# Mutating a nanobody against a clostridial MmcQ/YjbR protein

The target was an MmcQ/YjbR family DNA-binding protein from Clostridia.

Target sequence: MNRQNVIEYIKGEFGVSEEHLWMSYPDYIVFRNGRNKKWFAVVMDVEKQKLGLNGTDRVDVINLKCDPMFIGSLRLNNGYLPAYHMSKDKWISVLLDGTVPENEIKDLIHFSYELIDKKR

Starting nanobody, numbered sequentially along the chain: QVQLVESGGGSVQAGGSLRLSCAASGVTDNIRLMGWFRQAPGKQREFVAAIFVSTGKTYYADSVKGRFTITRDNAKNTMYLQMDSLKPEDTAVYYCNAFALIRRGSGEYYWGQGTQVTVSS

Predicted structure:
Amino acid sequence: MNRQNVIEYIKGEFGVSEEHLWMSYPDYIVFRNGRNKKWFAVVMDVEKQKLGLNGTDRVDVINLKCDPMFIGSLRLNNGYLPAYHMSKDKWISVLLDGTVPENEIKDLIHFSYELIDKKR
Amino acid sequence: QVQLVESGGGSVQAGGSLRLSCAASGVTDNIRLMGWFRQAPGKQREFVAAIFVSTGKTYYADSVKGRFTITRDNAKNTMYLQMDSLKPEDTAVYYCNAFALIRRGSGEYYWGQGTQVTVSS
Repeated sequence: MNRQNVIEYIKGEFGVSEEHLWMSYPDYIVFRNGRNKKWFAVVMDVEKQKLGLNGTDRVDVINLKCDPMFIGSLRLNNGYLPAYHMSKDKWISVLLDGTVPENEIKDLIHFSYELIDKKR
Repeated sequence: QVQLVESGGGSVQAGGSLRLSCAASGVTDNIRLMGWFRQAPGKQREFVAAIFVSTGKTYYADSVKGRFTITRDNAKNTMYLQMDSLKPEDTAVYYCNAFALIRRGSGEYYWGQGTQVTVSS
């Protein structure tokens, strides 16, 4: 699942619009729950070195909220990383380069959305 | 609505094996993720293993990798945890967990009531 696919999926599935909140990073996108305004997904392009990966090129990632007990296991696996720019105990970074299966990414997006929606 | 029922817990000696089952019933068509958590006396609940229903991909806590195997029988809506080379530190109540999509843009988490596993040295 690539950047464009994940953006289209989130917009269609949750009926939300992308927000651009950083002038210095125009390609960074935030998605919020429309009811409580909490963030559930952040899409970024990041230099591989800043993620601890080999290479000098950039890779697309999505940050998703995740159960702290599950984060520790996920980030031991290929395609999952400690959250970039966000709380590492509540968020995880997922590579959008095909490493993680599309249906897993979709399920984790729903997981993130539901975690922020629990307290309405 | 989904109901989860664990079974297969019991007592075994260190080095032994157990197989846990988690039967899912009710509205099970939209279960996306299933897993096992455990809680030892006086400790916080910890993640053990998970399986993504659509891909069959499995994920394990570092403490159980190579010893535990999670599987799922889609036809029976039943998840299993094969626990080999058991250690006293594996002693805990083991909980089955599932995440299901209820409708577009909405999901729900379900928990079983737990099954006791006791490993004697």

All structures and binding changes here were predicted by a computational model, not measured.

## F99H

The binder's Phe99, in CDR3, lay against the target's His110, Phe111 and Glu114. The mutant ranked lower than the starting design. It could not be placed reliably on the target, so any explanation is tentative, but this partly aromatic patch may need a ring more hydrophobic than histidine's.

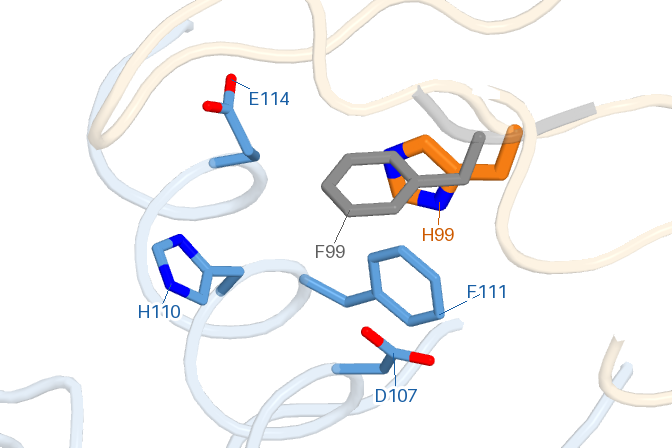
F99H beside target Asp107, His110, Phe111 and Glu114, with the old side chain gray, the new one orange and target residues blue. These views use one predicted model apiece and draw its polar contacts as dashes; the discussion ignores those that don't recur across predictions.

## Y109R

Tyr109 of CDR3 touched the target's Phe111 and Glu114 and hydrogen-bonded to the Phe111 backbone. Predicted affinity rose, and this mutant became the current lead. Arginine kept the Phe111 contact and formed salt bridges with target Asp67 and Glu114. These probably outweighed the repulsion from target Lys118 nearby and the lost hydrogen bonds, including one from binder Gly107.

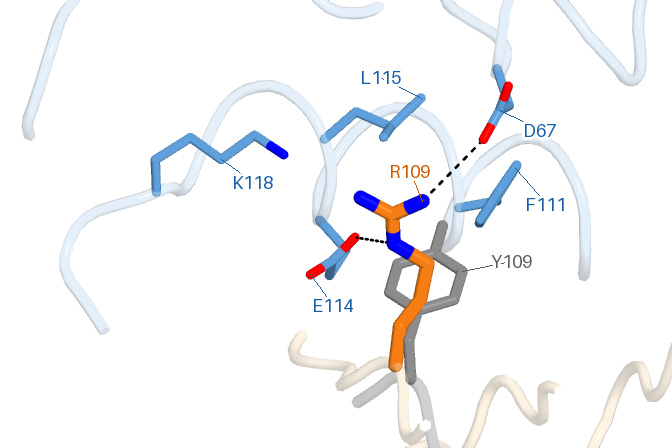
Y109R with target Asp67, Phe111, Glu114 and Lys118.

## T55V

Thr55, in CDR2, hydrogen-bonded to the target's Glu104. With valine, the ranking was essentially unchanged, and threonine stayed. Valine, similar in shape but without the hydroxyl, only grazed target Pro101, Asn103 and Glu104, while binder Ser54 lost contact with Asn103. The hydrogen bond was apparently worth little on balance.

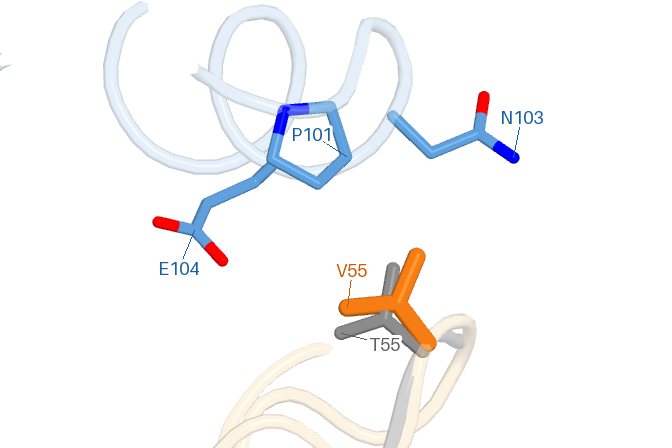
T55V with target Pro101, Asn103 and Glu104.

## S54G

Ser54 of CDR2 rested against the target's Asn103. The glycine mutant ranked below the current lead. Glycine made no lasting contact, and framework Phe37 lost touch with target Met69. Removing the side chain may have cost a little packing and loosened the loop.

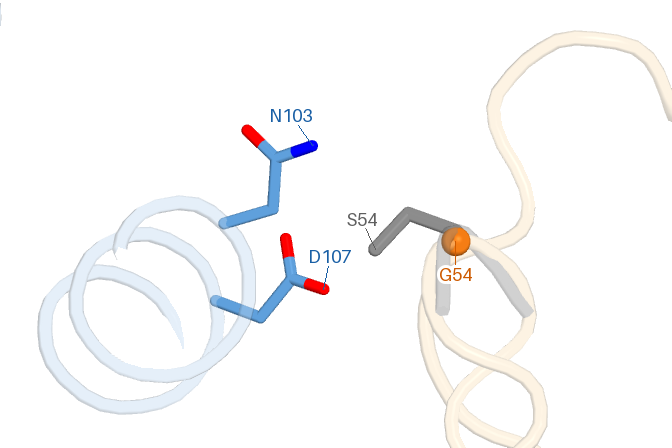
S54G with target Asn103 and Asp107.

## R32F

In CDR1, Arg32 lay against the target's Asp107 and formed a salt bridge with it. Predicted affinity fell sharply with phenylalanine. No trustworthy binding arrangement emerged, though a nonpolar ring would be expected to make a poor partner for a carboxylate.

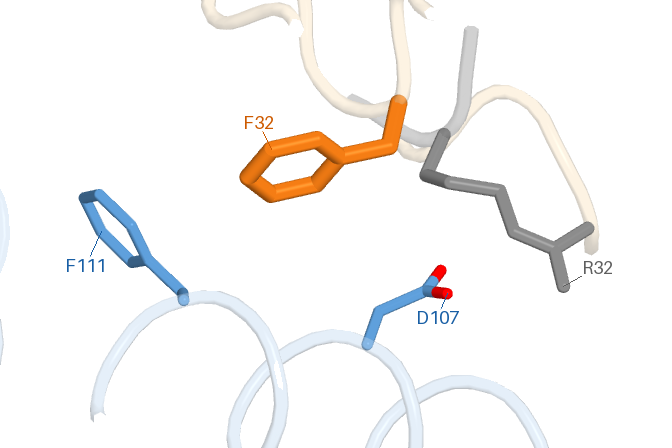
R32F with target Asp107 and Phe111.

## R32Y

Tyrosine next replaced the same Arg32, the partner of target Asp107. This mutant ranked far lower. The ring touched target Asp107 and Phe111, and binder Glu108 gained a salt bridge to target Lys118, but binder Lys57, Phe99 and Gly105 all lost contacts. Tyrosine seemed both to forfeit the charge pairing and to unsettle the wider interface.

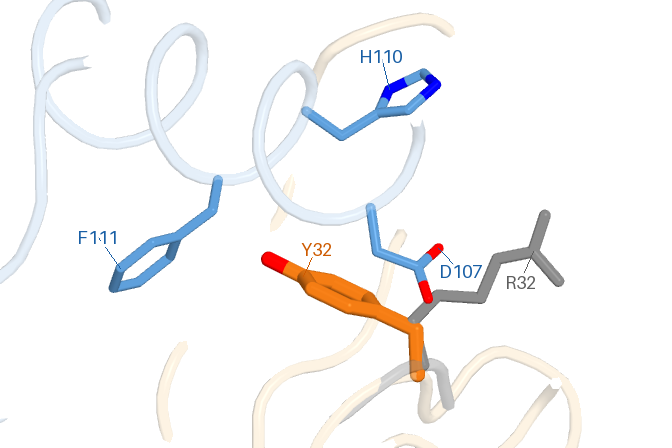
R32Y with target Asp107, His110 and Phe111.

## R32K

Lysine kept the positive charge that Arg32 presented to target Asp107. The result was a large fall in predicted affinity, and arginine stayed. Lysine touched Asp107 without forming the salt bridge. Taken together, the three substitutions suggested that the site needed the reach and shape of arginine's guanidinium group as well as its charge.

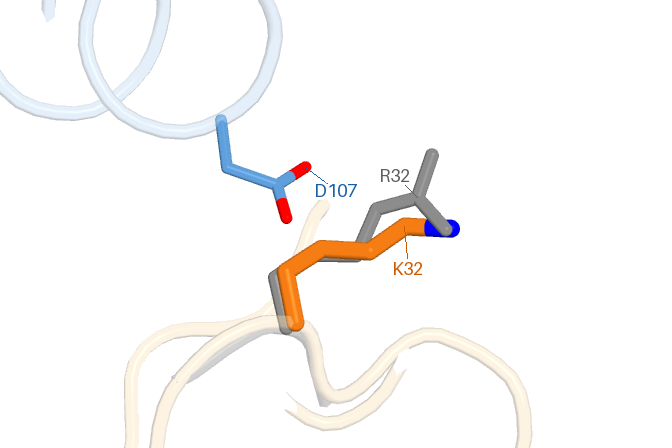
R32K with target Asp107.

## K57N

Lys57 of CDR2 leaned on the target's Glu104, though in the current lead it made no salt bridge there. The asparagine mutant ranked higher and was carried forward. Asn57 kept the contact and added a hydrogen bond, so a short amide probably fitted better than a long, flexible lysine. The gain came even though binder Arg32 lost its salt bridge and binder Arg104 its hydrogen bond to the target's Gly12 backbone.

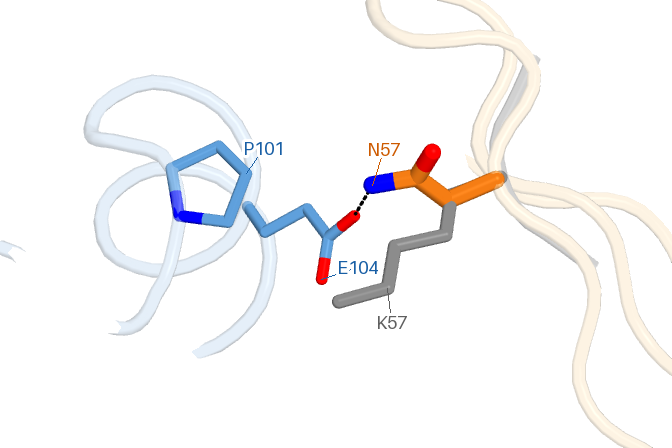
K57N with target Pro101 and Glu104.

## R109E

The binder's Arg109 now paired with target Asp67 and touched Phe111. Reversing its charge lowered predicted affinity. Glutamate retained neither interaction and made only a backbone hydrogen bond with target Arg120. The bonds from binder Arg32 and Arg104 returned, but evidently did not compensate for placing an acid near target Asp67 and Glu114.

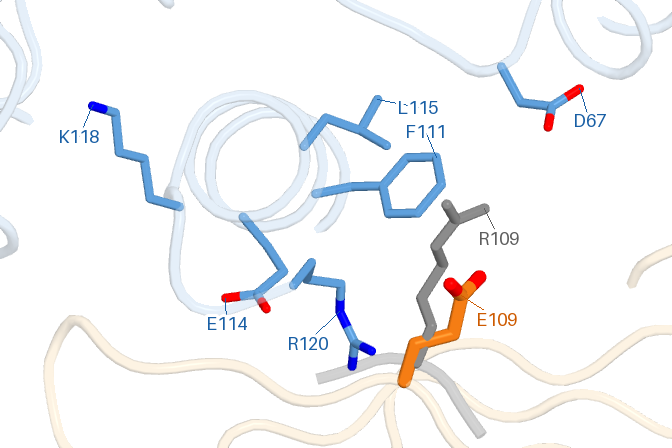
R109E with target Asp67, Phe111, Glu114 and Arg120.

## A50V

Ala50, at the start of CDR2, touched the target's Phe70. The valine mutant ranked about level with the current lead and was not kept. Valine met the same ring, and binder Arg32 regained its salt bridge. The extra bulk was tolerated but apparently added little useful packing.

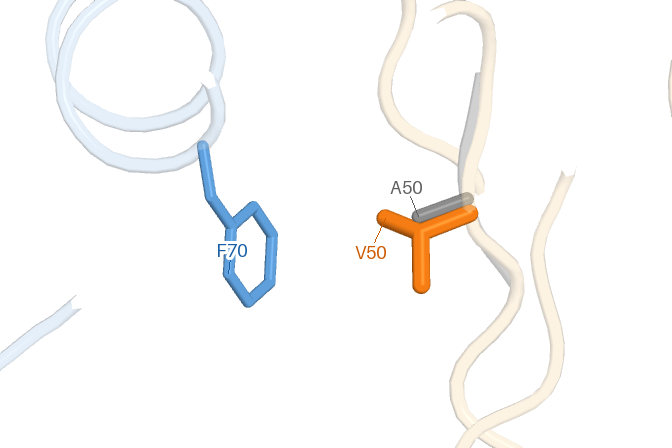
A50V with target Phe70.

## T55Y

In the current lead, Thr55 touched target Pro101 and hydrogen-bonded to Glu104. Tyrosine sent the design far down the ranking. It kept only the Pro101 contact, while target Phe70 exchanged binder Leu33 for Tyr59 as a neighbor. Since valine had shed the same hydrogen bond harmlessly, the size of the ring was the likelier problem.

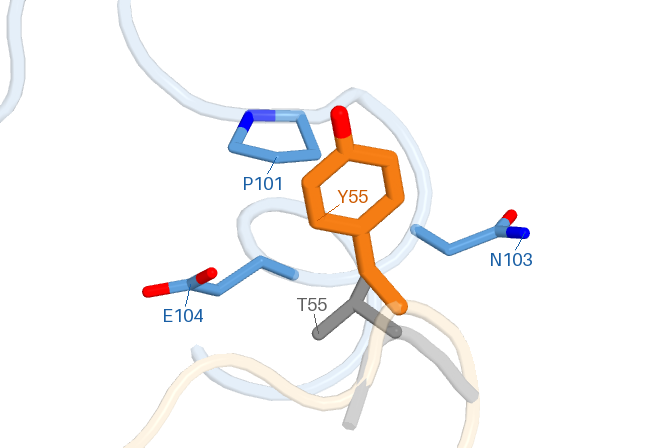
T55Y with target Pro101, Asn103 and Glu104.

## F52R

Phe52 of CDR2 sat among the target's Phe70, Glu104, Asp107 and Leu108. With arginine, predicted affinity fell steeply. The nanobody adopted a different pose, in which Arg52 touched target Phe111 and formed salt bridges with Asp107 and Glu114. These probably could not replace the hydrophobic fit against Phe70 and Leu108.

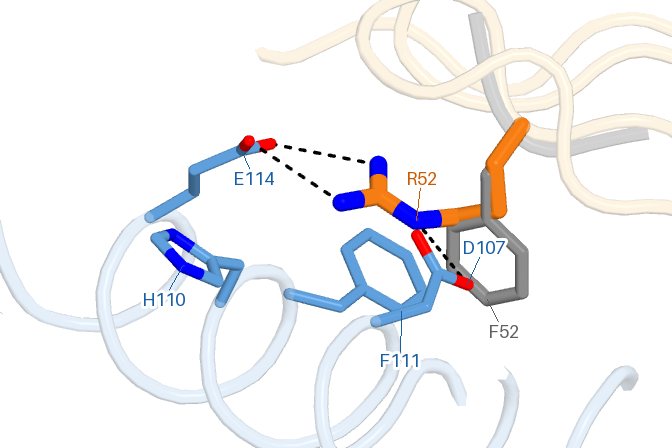
F52R with target Asp107, His110, Phe111 and Glu114, the earlier binder superposed on the mutant's pose.

## F52W

Tryptophan put a larger ring where Phe52 met target Phe70, Glu104, Asp107 and Leu108. It ranked far below the current lead. Trp52 reached target Phe111 but gave up Phe70, and binder Tyr59 lost its packing against target Tyr80 and Glu104. The site seemed sized for phenylalanine, with the indole disturbing a neighbor.

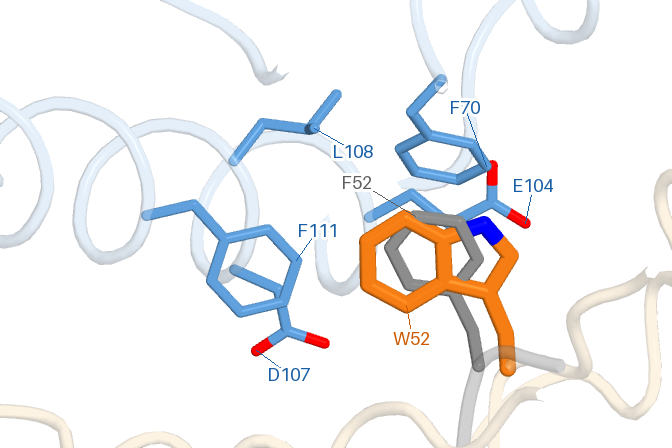
F52W with target Phe70, Glu104, Asp107, Leu108 and Phe111.

## T55G

Glycine removed the Thr55 side chain that met target Pro101 and Glu104. Predicted affinity held about steady, and the mutation was set aside. Gly55 had no consistent partner, and binder Leu33 and Asn57 lost some packing. New hydrogen bonds from binder Ser54 to target Asn103 and from binder Arg104 to target Gly12 may have offset this. Position 55 appeared to tolerate lost bulk much better than added bulk.

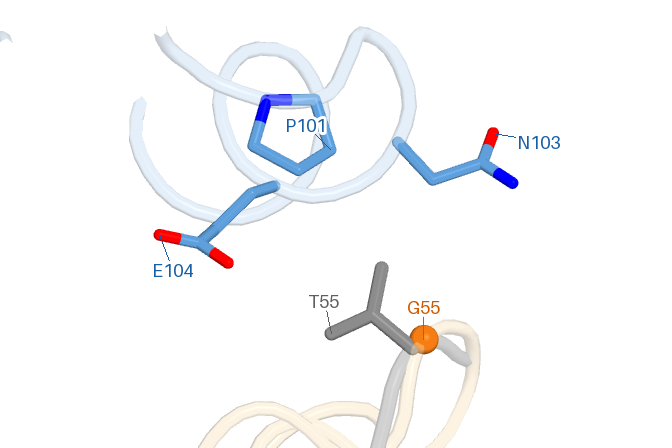
T55G with target Pro101, Asn103 and Glu104.

## R109Y

This mutation restored the original tyrosine in place of Arg109, which contacted target Asp67 and Phe111. The mutant ranked lower, so arginine remained. Tyrosine lay along target Phe111, Glu114 and Leu115 but could not form a salt bridge. As with glutamate, the result pointed to the value of a positive charge near Asp67.

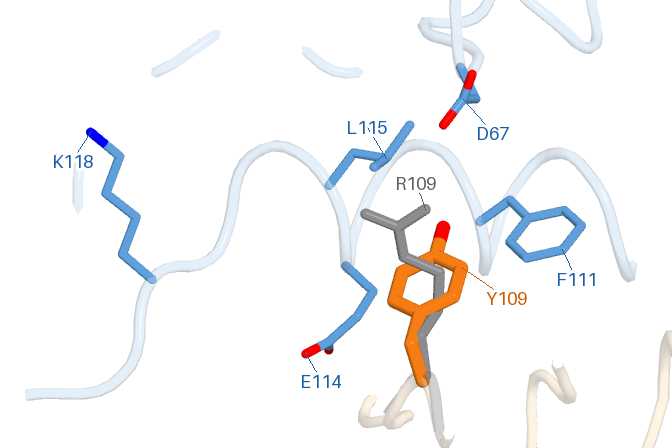
R109Y with target Asp67, Phe111, Glu114 and Leu115.

## A50L

Leucine replaced the small Ala50 facing target Phe70. Predicted affinity rose, giving a new current lead. Leu50 kept that contact, binder Leu33 switched from target Phe70 to Asp107, and framework Arg45 gained a contact with target Met69. Leucine reaches farther than valine and may have filled space that the shorter side chain left open.

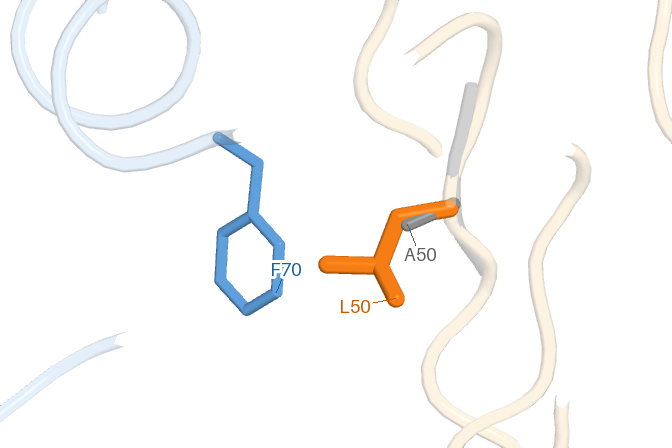
A50L with target Phe70.

## T55V

With Asn57 and Leu50 now in place, valine again replaced Thr55, which touched target Pro101 and hydrogen-bonded to Glu104. This time the mutant ranked higher and was kept. Valine again only brushed target Pro101, Asn103 and Glu104, while binder Ser54, Asn57 and Gly105 each lost a contact. The contacts did not explain the gain, which may have depended on the intervening mutations.

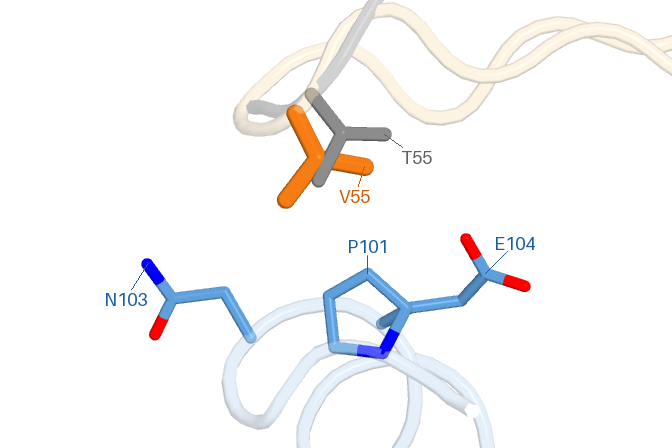
T55V with target Pro101, Asn103 and Glu104.

## A50L+T55V+K57N+Y109R

The best design combined these four mutations. It ranked far higher than the starting nanobody, and its interface was predicted with confidence.

Final sequence: QVQLVESGGGSVQAGGSLRLSCAASGVTDNIRLMGWFRQAPGKQREFVALIFVSVGNTYYADSVKGRFTITRDNAKNTMYLQMDSLKPEDTAVYYCNAFALIRRGSGERYWGQGTQVTVSS

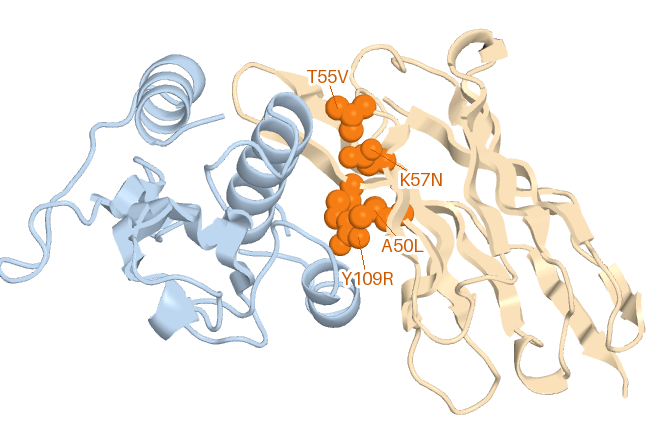
The whole final complex, with the target pale blue, the binder pale orange and the side chains that differ from the start as orange spheres.

## What the target wants from a binder

The predictions favored closely fitted hydrophobic side chains on the target's helices: Phe52 against Leu108 and its acidic neighbors, Phe99 against His110 and Phe111, and Leu50 against Phe70. Binder Phe37 and Phe47 also covered target Met69, and binder Tyr59 lay by target Leu74 and Glu104, though these positions were never varied.

The target's acidic residues called for specific partners. The model preferred arginine at binder position 32 for Asp107, arginine at 109 for Asp67, and asparagine at 57 for Glu104. It also favored serine over glycine at 54 and a small residue at 55, where valine did best in the final background.

The changes to avoid, by these predictions, were lysine or an aromatic ring at 32, arginine or tryptophan at 52, tyrosine at 55, histidine at 99, and loss of the positive charge at 109.